# Changes to a nanobody modelled against an EcoRII N-terminal domain protein

The target is a restriction endonuclease type II EcoRII N-terminal domain-containing protein from a Chloroflexota bacterium.

Target sequence: MQDVSDWLDEHMATLKPLWATRLPCIGSDCPDADGLFVPRQVMLRVTPNLFWSGMVDPSERIEMTIDSHPHGQTIEAIRFNSERRGSNRDETRLRGFDADSVLGDPESTGAMVMFAFEPATWGGQASCRVWMCETAAEEDRAEDRIGPADPHFGGALWPNIFERLDWPPRSYE

Starting nanobody, numbered sequentially along the chain: QVQLVESGGGLVQVGGSLRLSCVVSGSISALLLMGWYRQAPGKRREMVADILYLGSTKYAGSVKGRFTISRDNAKKTSYLQMNNVKPEDTGVYYCRLDNDDEYWGQGTQVTVSS

Predicted complex (target, then binder):
């Protein structure tokens, strides 16, 4: 992969989920040590096995390859749904980024990162390919292709029309 | 806002068949995970079947081969086809939708009699 446009061409050739977000505060001084927050609707598309009812704090492994800054590792997709008494927590996160990778580097805080997922829905392990943008030009090209941020997805999700939306009830007699 | 309404419950003889329906209404962007759960008197609610937006299914061992979950996205409906029912299938059957949040129906009674 030599640039972000070629990477996007490859990973947008199918209807598999492509999710963009900004990296949170990274490092030991950050208040959120539980990893990168992933909205429920994004994680349901990638690791649906975390959402079978009756599971307590389930987790799955995801094979991750960072294409923009070559690095490979296994990360963890986890659902925090145990109450720990009095908690309303039901969150999904990605964690376990290696400290020597760009995703574990504190200087990457706030960078736009894109995850091209291969979902686990077919009995296999989920995987992802990652691009972290280094420049405003890369970010602009990514936004032109994947679309604007949507708070509902904690960033941008492509394709966001993958599933048919529920239409308003029709007014018929 | 989002409502799940079950129907199709009732009395069925051992070995018989019954089809449950769950219609989702309200403003919702996607129907990702739909499922059926049941609760017998004095027991915990248990999973019966789940179906994902792309059609993959999961079943409780006690119903595998006898029950079939399906979905019709255009009608915003999931179905549970119950064949060769047994007395232990008696209970209240609840529809589930997991999406941006988890939603449940109010339940429909299924009673298996000899």
């Amino acid at each position: 992969m030599q640039d972000v446009s070629d990477w996007l061409d490859e990973h947008m050739a199918t209807l598999k989920p492509l999710w963009a977000t900004r990296l949170p505060c990274i490092g030991s001084d950050c208040p959120d040590a539980d990893g990168l927050f992933v909205p429920r609707q994004v994680m349901l598309r990638v690791t649906p096995n975390l959402f079978w009812s009756g599971m307590v704090d389930p987790s799955e492994r995801i094979e991750m390859t960072i294409d923009s800054h070559p690095h490979g590792q296994t990360i963890e997709a986890i659902r925090f749904n145990s109450e720990r008494r009095g908690s309303n927590r039901d969150e999904t996160r990605l964690r376990g980024f290696d400290a020597d990778s760009v995703l574990g580097d504190p200087e990457s805080t706030g960078a736009m990162v894109m995850f091209a997922f291969e979902p686990a829905t077919w009995g296999g392990q989920a995987s992802c390919r990652v691009w972290m943008c280094e420049t405003a030009a890369e970010e602009d090209r990514a936004e032109d292709r994947i679309g604007p941020a949507d708070p509902h997805f904690g960033g941008a999700l492509w394709p966001n029309i993958f599933e048919r939306l529920d239409w308003p009830p029709r007014s018929y007699e | 806002q989002v409502q799940l309404v079950e129907s199709g419950g009732g009395l069925v003889q051992v070995g018989g068949s019954l089809r449950l329906s769950c219609v989702v209404s309200g403003s919702i962007s996607a129907l990702l995970l739909m499922g059926w759960y049941r609760q017998a008197p004095g027991k915990r609610r248990e999973m019966v079947a789940d179906i994902l937006y792309l059609g993959s299914t999961k079943y409780a061992g006690s119903v595998k081969g006898r029950f079939t979950i399906s979905r019709d996205n255009a009608k915003k409906t999931s179905y549970l086809q119950m064949n060769n029912v047994k007395p232990e299938d008696t209970g209240v059957y609840y529809c589930r939708l997991d999406n941006d949040d988890e939603y449940w129906g109010q339940g429909t009674q299924v009673t298996v009699s000899s």

All structures and outcomes here are computed predictions, and none is measured in an experiment.

## Design 1: L to M at position 31, Y to F at 53, N to R at 99

The starting nanobody is the first incumbent, the best design so far. Its Y53 in CDR2 rests against target R45, its L31 grazes D166, and its N99 grazes R40, Q41 and L44. With all three replaced, the design is predicted to bind much more weakly. No reliable pose emerges, and the loss cannot be assigned to one change.

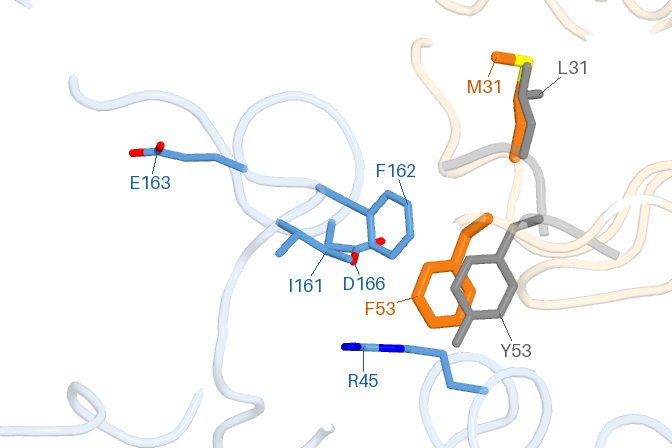
Y to F at position 53 and L to M at 31 with target R45 and D166; old side chains are gray, new ones orange and target residues blue. Each close-up shows one of several predicted models, with close polar atoms joined by dashes; the description keeps to bonds found in a majority of the models.

## Design 2: D to W at position 98

Binder D98, in CDR3, forms a salt bridge with target R40. Changing it to W is expected to reduce affinity sharply. The binder has no dependable placement, probably because a bulky, neutral ring cannot replace the charge pairing.

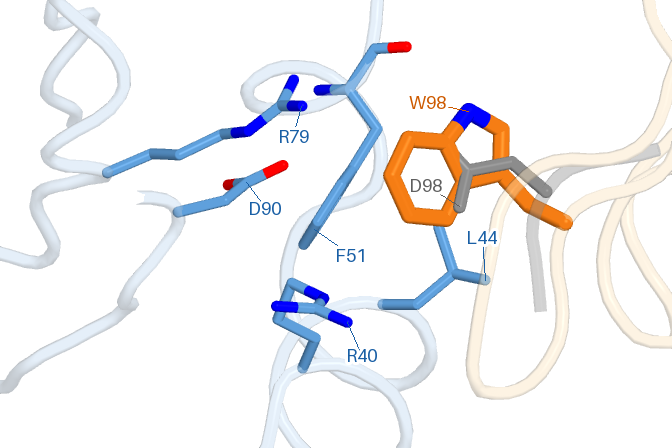
D to W at position 98 with target R40, L44 and F51.

## Design 3: L to G at position 31, D to L at 98, D to K at 100

Binder L31 skims target D166, D98 pairs with R40, and D100 lies against Q41. The modelled interaction gets much weaker after these changes, and the pose is uncertain. The missing salt bridge is again a plausible cause, though the other changes may contribute.

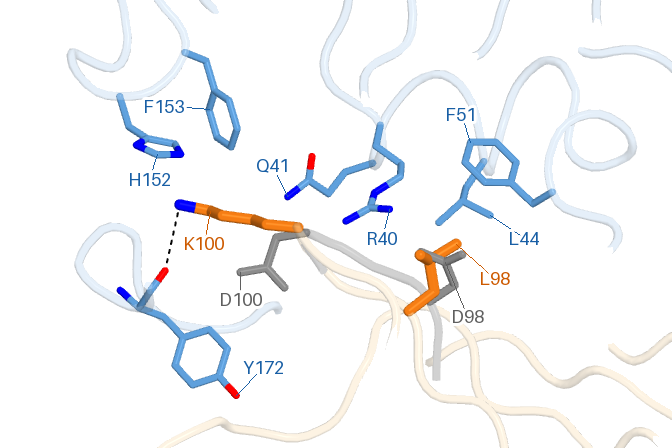
D to K at position 100 and D to L at 98 with target R40, Q41 and L44.

## Design 4: Y to G at position 53

The ring of binder Y53 leans on target R45. With G in its place, the nanobody is predicted to bind far more weakly and has no well-defined pose. G removes the side chain and loosens the backbone, and either could unsettle CDR2.

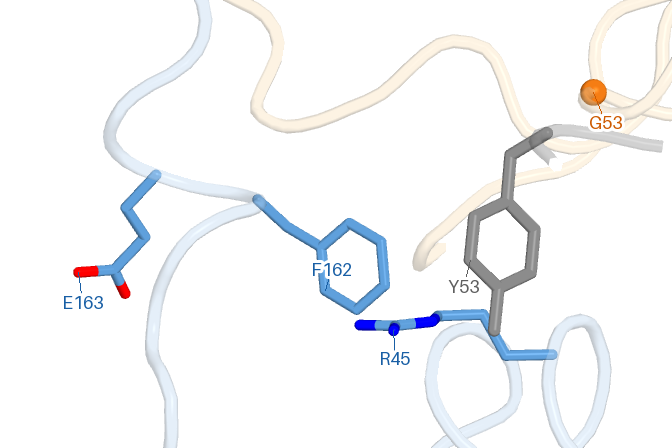
Y to G at position 53 with target R45.

## Design 5: L to I at position 33

Binder L33, in CDR1, sits against the rings of target F51 and W52. The change to I is expected to reduce affinity greatly. No trustworthy complex is obtained. I is the same size as L but branches nearer the backbone, which suggests that shape matters here.

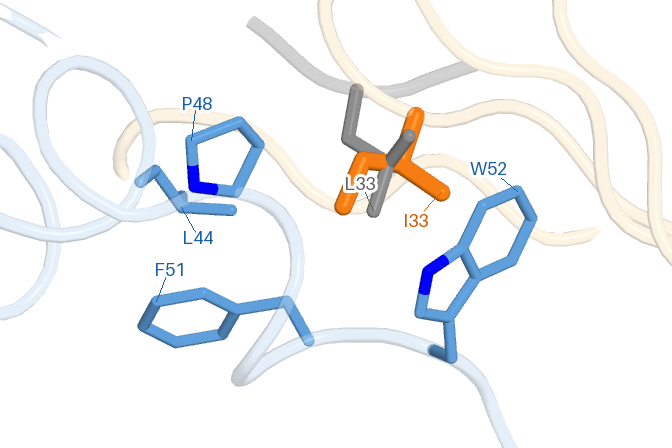
L to I at position 33 with target F51 and W52.

## Design 6: R to I at position 96

Binder R96, in CDR3, donates a hydrogen bond to the backbone of target F51 and lies near the like-charged R79. With I here, the modelled interaction gets weaker. The pose shifts, I96 only brushes target S53, and binder L33 loses its contact with F51. The hydrogen bond apparently outweighs any repulsion from R79.

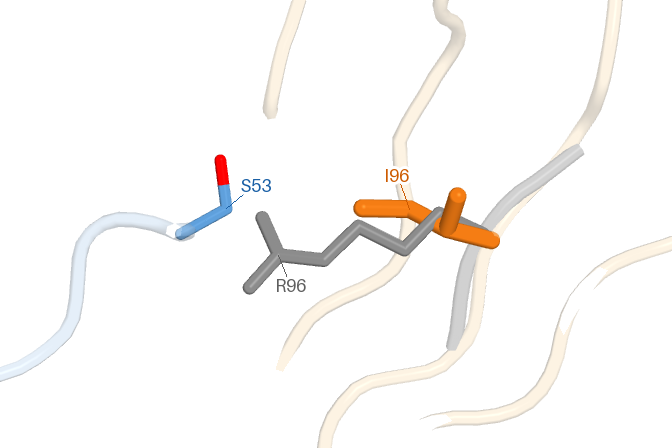
R to I at position 96 with target S53.

## Design 7: L to V at position 33

This design puts V in place of binder L33, which contacts target F51 and W52. It is predicted to bind much more weakly, with no reliable pose. Both V and I branch at the first side-chain carbon, so hydrophobicity without the shape of L appears insufficient.

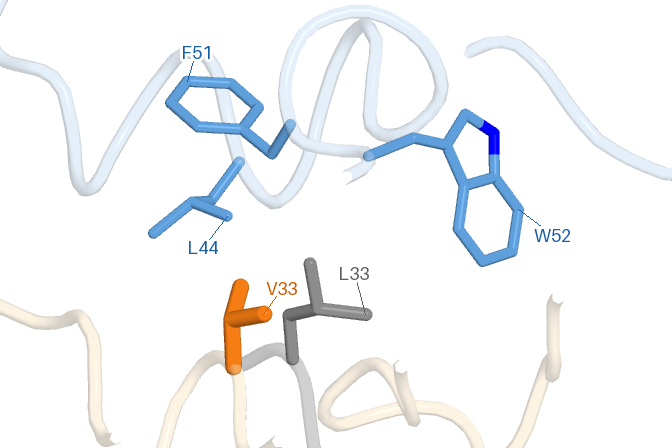
L to V at position 33 with target F51 and W52.

## Design 8: S to V at position 29, D to E at 50, L to N at 54

Binder S29 hydrogen-bonds to target Q41, D50 lies against target W52, and L54 has no stable contact. Together the changes are expected to enhance affinity, and this design becomes the incumbent.

In a shifted pose, binder E50 contacts target W52 and hydrogen-bonds to both the backbone and side chain of target S53. Binder N54 grazes P48 and W122, while V29 makes no lasting contact. Binder S56 now meets target W52, Y37 leaves target S53, and R96 is no longer close to R79. The new hydrogen bonds may help, but no change is tested alone.

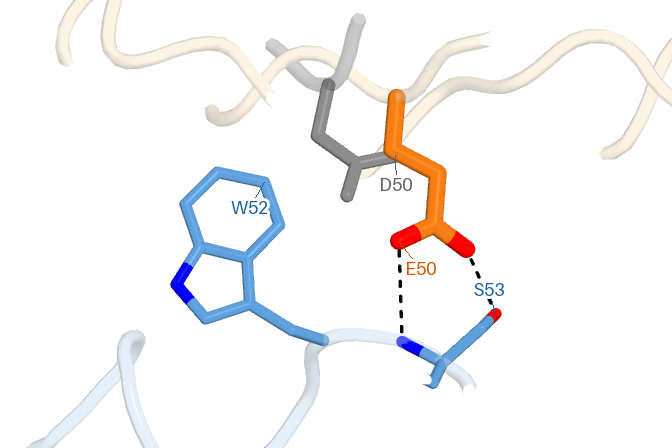
D to E at position 50 with target W52 and S53.

## Design 9: D to I at position 100

In the incumbent, binder D100 only skims target R40 and Q41. With I, the design is predicted to bind more weakly. I100 does settle against Q41, but a hydrophobic group may suit these polar neighbours less well than an acid.

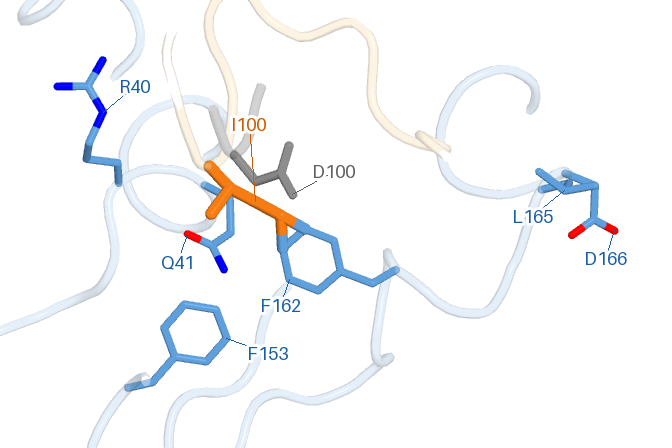
D to I at position 100 with target R40 and Q41.

## Design 10: I to V at position 28, E to D at 50, D to N at 98

Binder I28 brushes target F162, E50 hydrogen-bonds to target S53, and D98 forms the salt bridge with R40. The modelled interaction gets weaker with the three replacements.

V28 has no stable contact. D50 keeps the hydrogen bonds to target S53, so they do not require E, and binder Y37 gains one there too. Binder Y53, however, loses a hydrogen bond to the R45 backbone, and N98 holds R40 by a hydrogen bond alone. The lost charge is a likely contributor, consistent with the other changes at position 98.

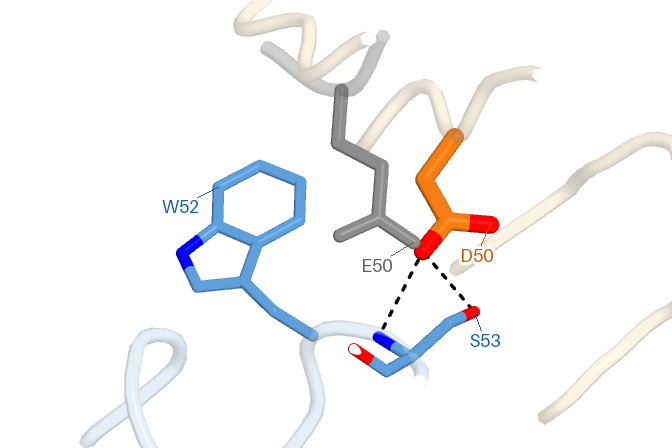
E to D at position 50 with target W52 and S53.

## Design 11: I to L at position 28

Binder I28, in CDR1, makes only glancing contact with target F162. Changing it to L leaves predicted affinity about the same, and the incumbent stays. L28 sits more fully against F162, but that contact seems to add little.

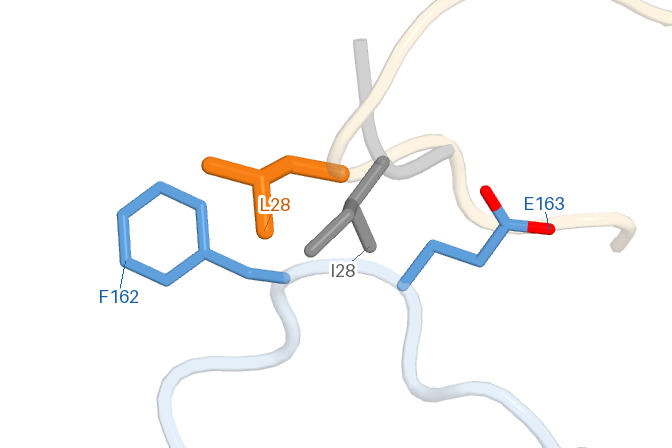
I to L at position 28 with target F162 and E163.

## Design 12: L to F at position 32, L to A at 52, S to Y at 56

Binder L32 touches target L44, binder L52 rests on target P48 and W52, and binder S56 also meets W52. This combination is expected to reduce affinity severely and gives no dependable pose. The added rings could crowd the interface, or A could leave a cavity; the effects are not separated.

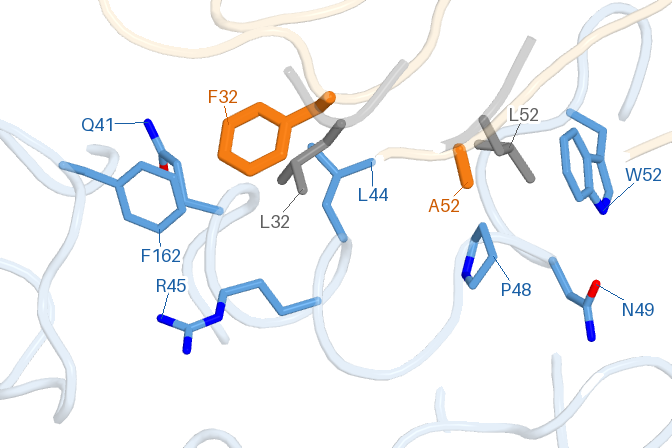
L to F at position 32 and L to A at 52 with target L44, P48 and W52.

## Design 13: N to S at position 99

Binder N99, in CDR3, lightly touches target R40, Q41 and L44. With S, the nanobody is predicted to bind more tightly and becomes the incumbent. S99 grazes the same residues, but the pose shifts and binder D98 gains contact with L44. The smaller side chain may let the loop sit closer.

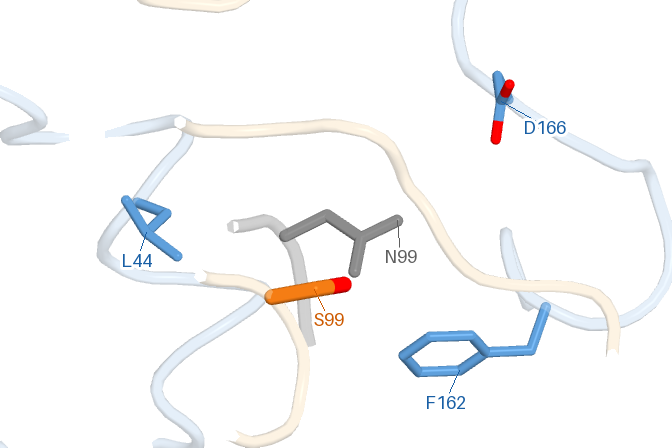
N to S at position 99 with target L44 and F162.

## Design 14: S to R at position 99

Binder S99 lies at the edge of target R40, Q41 and L44. Replacing it with R makes the modelled interaction far weaker, and no reliable pose remains. A long, positive side chain may crowd this spot or repel R40, which could also have contributed in design 1.

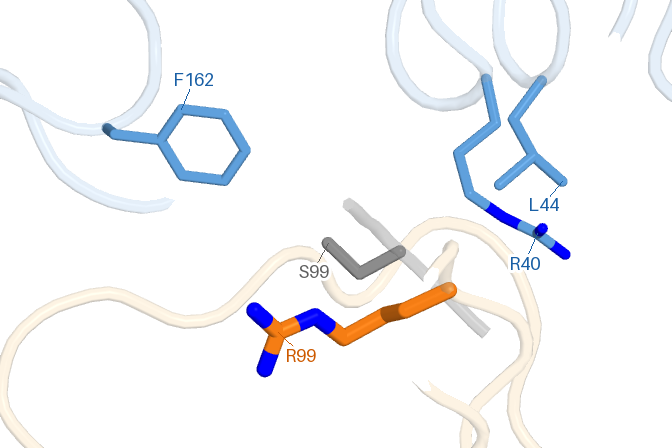
S to R at position 99 with target R40 and L44.

## Design 15: L to K at position 52

Binder L52, in CDR2, lies against target P48 and W52. The change to K is expected to reduce affinity greatly. The placement is uncertain, but burying a charge against these largely nonpolar rings is probably costly.

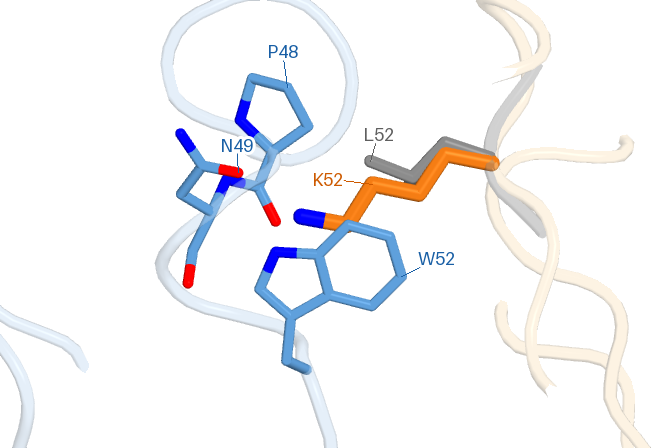
L to K at position 52 with target P48, N49 and W52.

## Design 16: D to R at position 101

Binder D101, in CDR3, just reaches target R40. With the charge reversed, the design is predicted to bind more tightly, and it becomes the incumbent. R101 still only grazes R40, so its own contacts do not explain the gain. The effect may be indirect, since binder M47 now touches target S53 and binder R96 hydrogen-bonds to it.

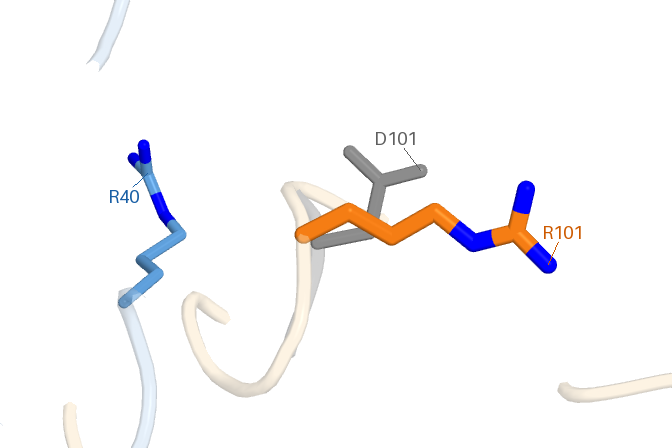
D to R at position 101 with target R40.

## Design 17: V to L at position 29, Y to W at 53, S to T at 99

Binder V29 has no stable contact, and S99 skims target R40, Q41 and L44. Binder Y53 rests on R45 and P48 and hydrogen-bonds to the R45 backbone. The modelled interaction gets stronger with these changes, giving a new incumbent.

Binder W53 hydrogen-bonds to the L44 backbone and contacts R45, P48, P119, W167 and P168. Binder L29 lies against R164 and L165, both L29 and A30 form backbone-to-backbone hydrogen bonds with E163, and S27 meets R164. T99 remains peripheral, while binder L32 leaves Q41 and M47 leaves target S53. The broader ring and the engagement of CDR1 probably outweigh those losses, though no single change can be credited.

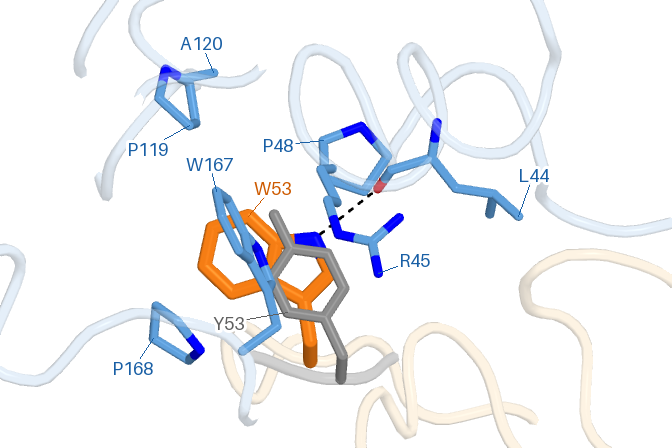
Y to W at position 53 with target L44, R45, P48, P119, W167 and P168.

## Design 18: I to Y at position 51, W to Y at 53, T to I at 57

Binder I51 and T57 brush target W52, while binder W53 spans R45, P48, P119, W167 and P168. After these changes, the nanobody is predicted to bind much more weakly. It adopts a different pose, in which Y51 and I57 have no stable contact and Y53 meets target L15, I161 and R164. Earlier incumbents accommodate Y53, so the neighbouring changes may share responsibility.

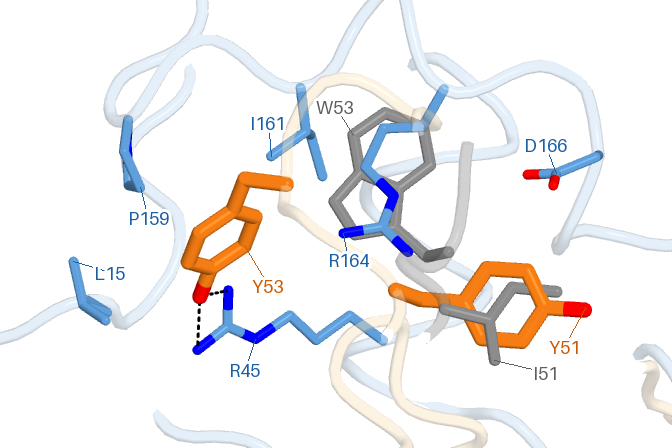
W to Y at position 53 and I to Y at 51 with target L15, R45, I161 and R164.

## The final design

Design 17 is the best overall. It has a confidently modelled interface and is predicted to bind far more tightly than the starting nanobody. It carries L29, E50, W53, N54, T99 and R101, accumulated through designs 8, 13, 16 and 17.

Final sequence: QVQLVESGGGLVQVGGSLRLSCVVSGSILALLLMGWYRQAPGKRREMVAEILWNGSTKYAGSVKGRFTISRDNAKKTSYLQMNNVKPEDTGVYYCRLDTDREYWGQGTQVTVSS

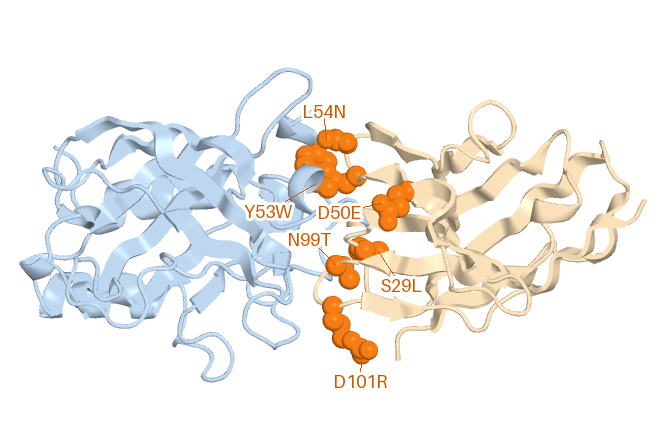
The final complex, with the target pale blue, the binder pale orange and side chains that differ from the start as orange spheres.

## What this target wants from a binder

The predictions favor nonpolar side chains of particular shapes along the target surface from L44 to W52. Binder L33 contacts F51, L52 covers P48, N49 and W52, and L32 meets L44, R45 and W167. A large aromatic residue suits binder position 53, where W reaches P119, W167 and P168. Binder L29 and A30 extend the interface along target E163 to L165. The support for L29, L32 and W53 comes from contacts and combined changes.

Among polar residues, the predictions favor D at binder position 98 to pair with target R40, an acid at 50 to hydrogen-bond with target S53, and a small side chain such as S or T at 99. They also prefer R to I at 96, D to I at 100, and R to D at 101, although the contacts leave that last preference largely unexplained.

The changes to avoid, on these predictions, are I or V at binder position 33, K at 52, G at 53, R at 99, and loss of the acid at 98.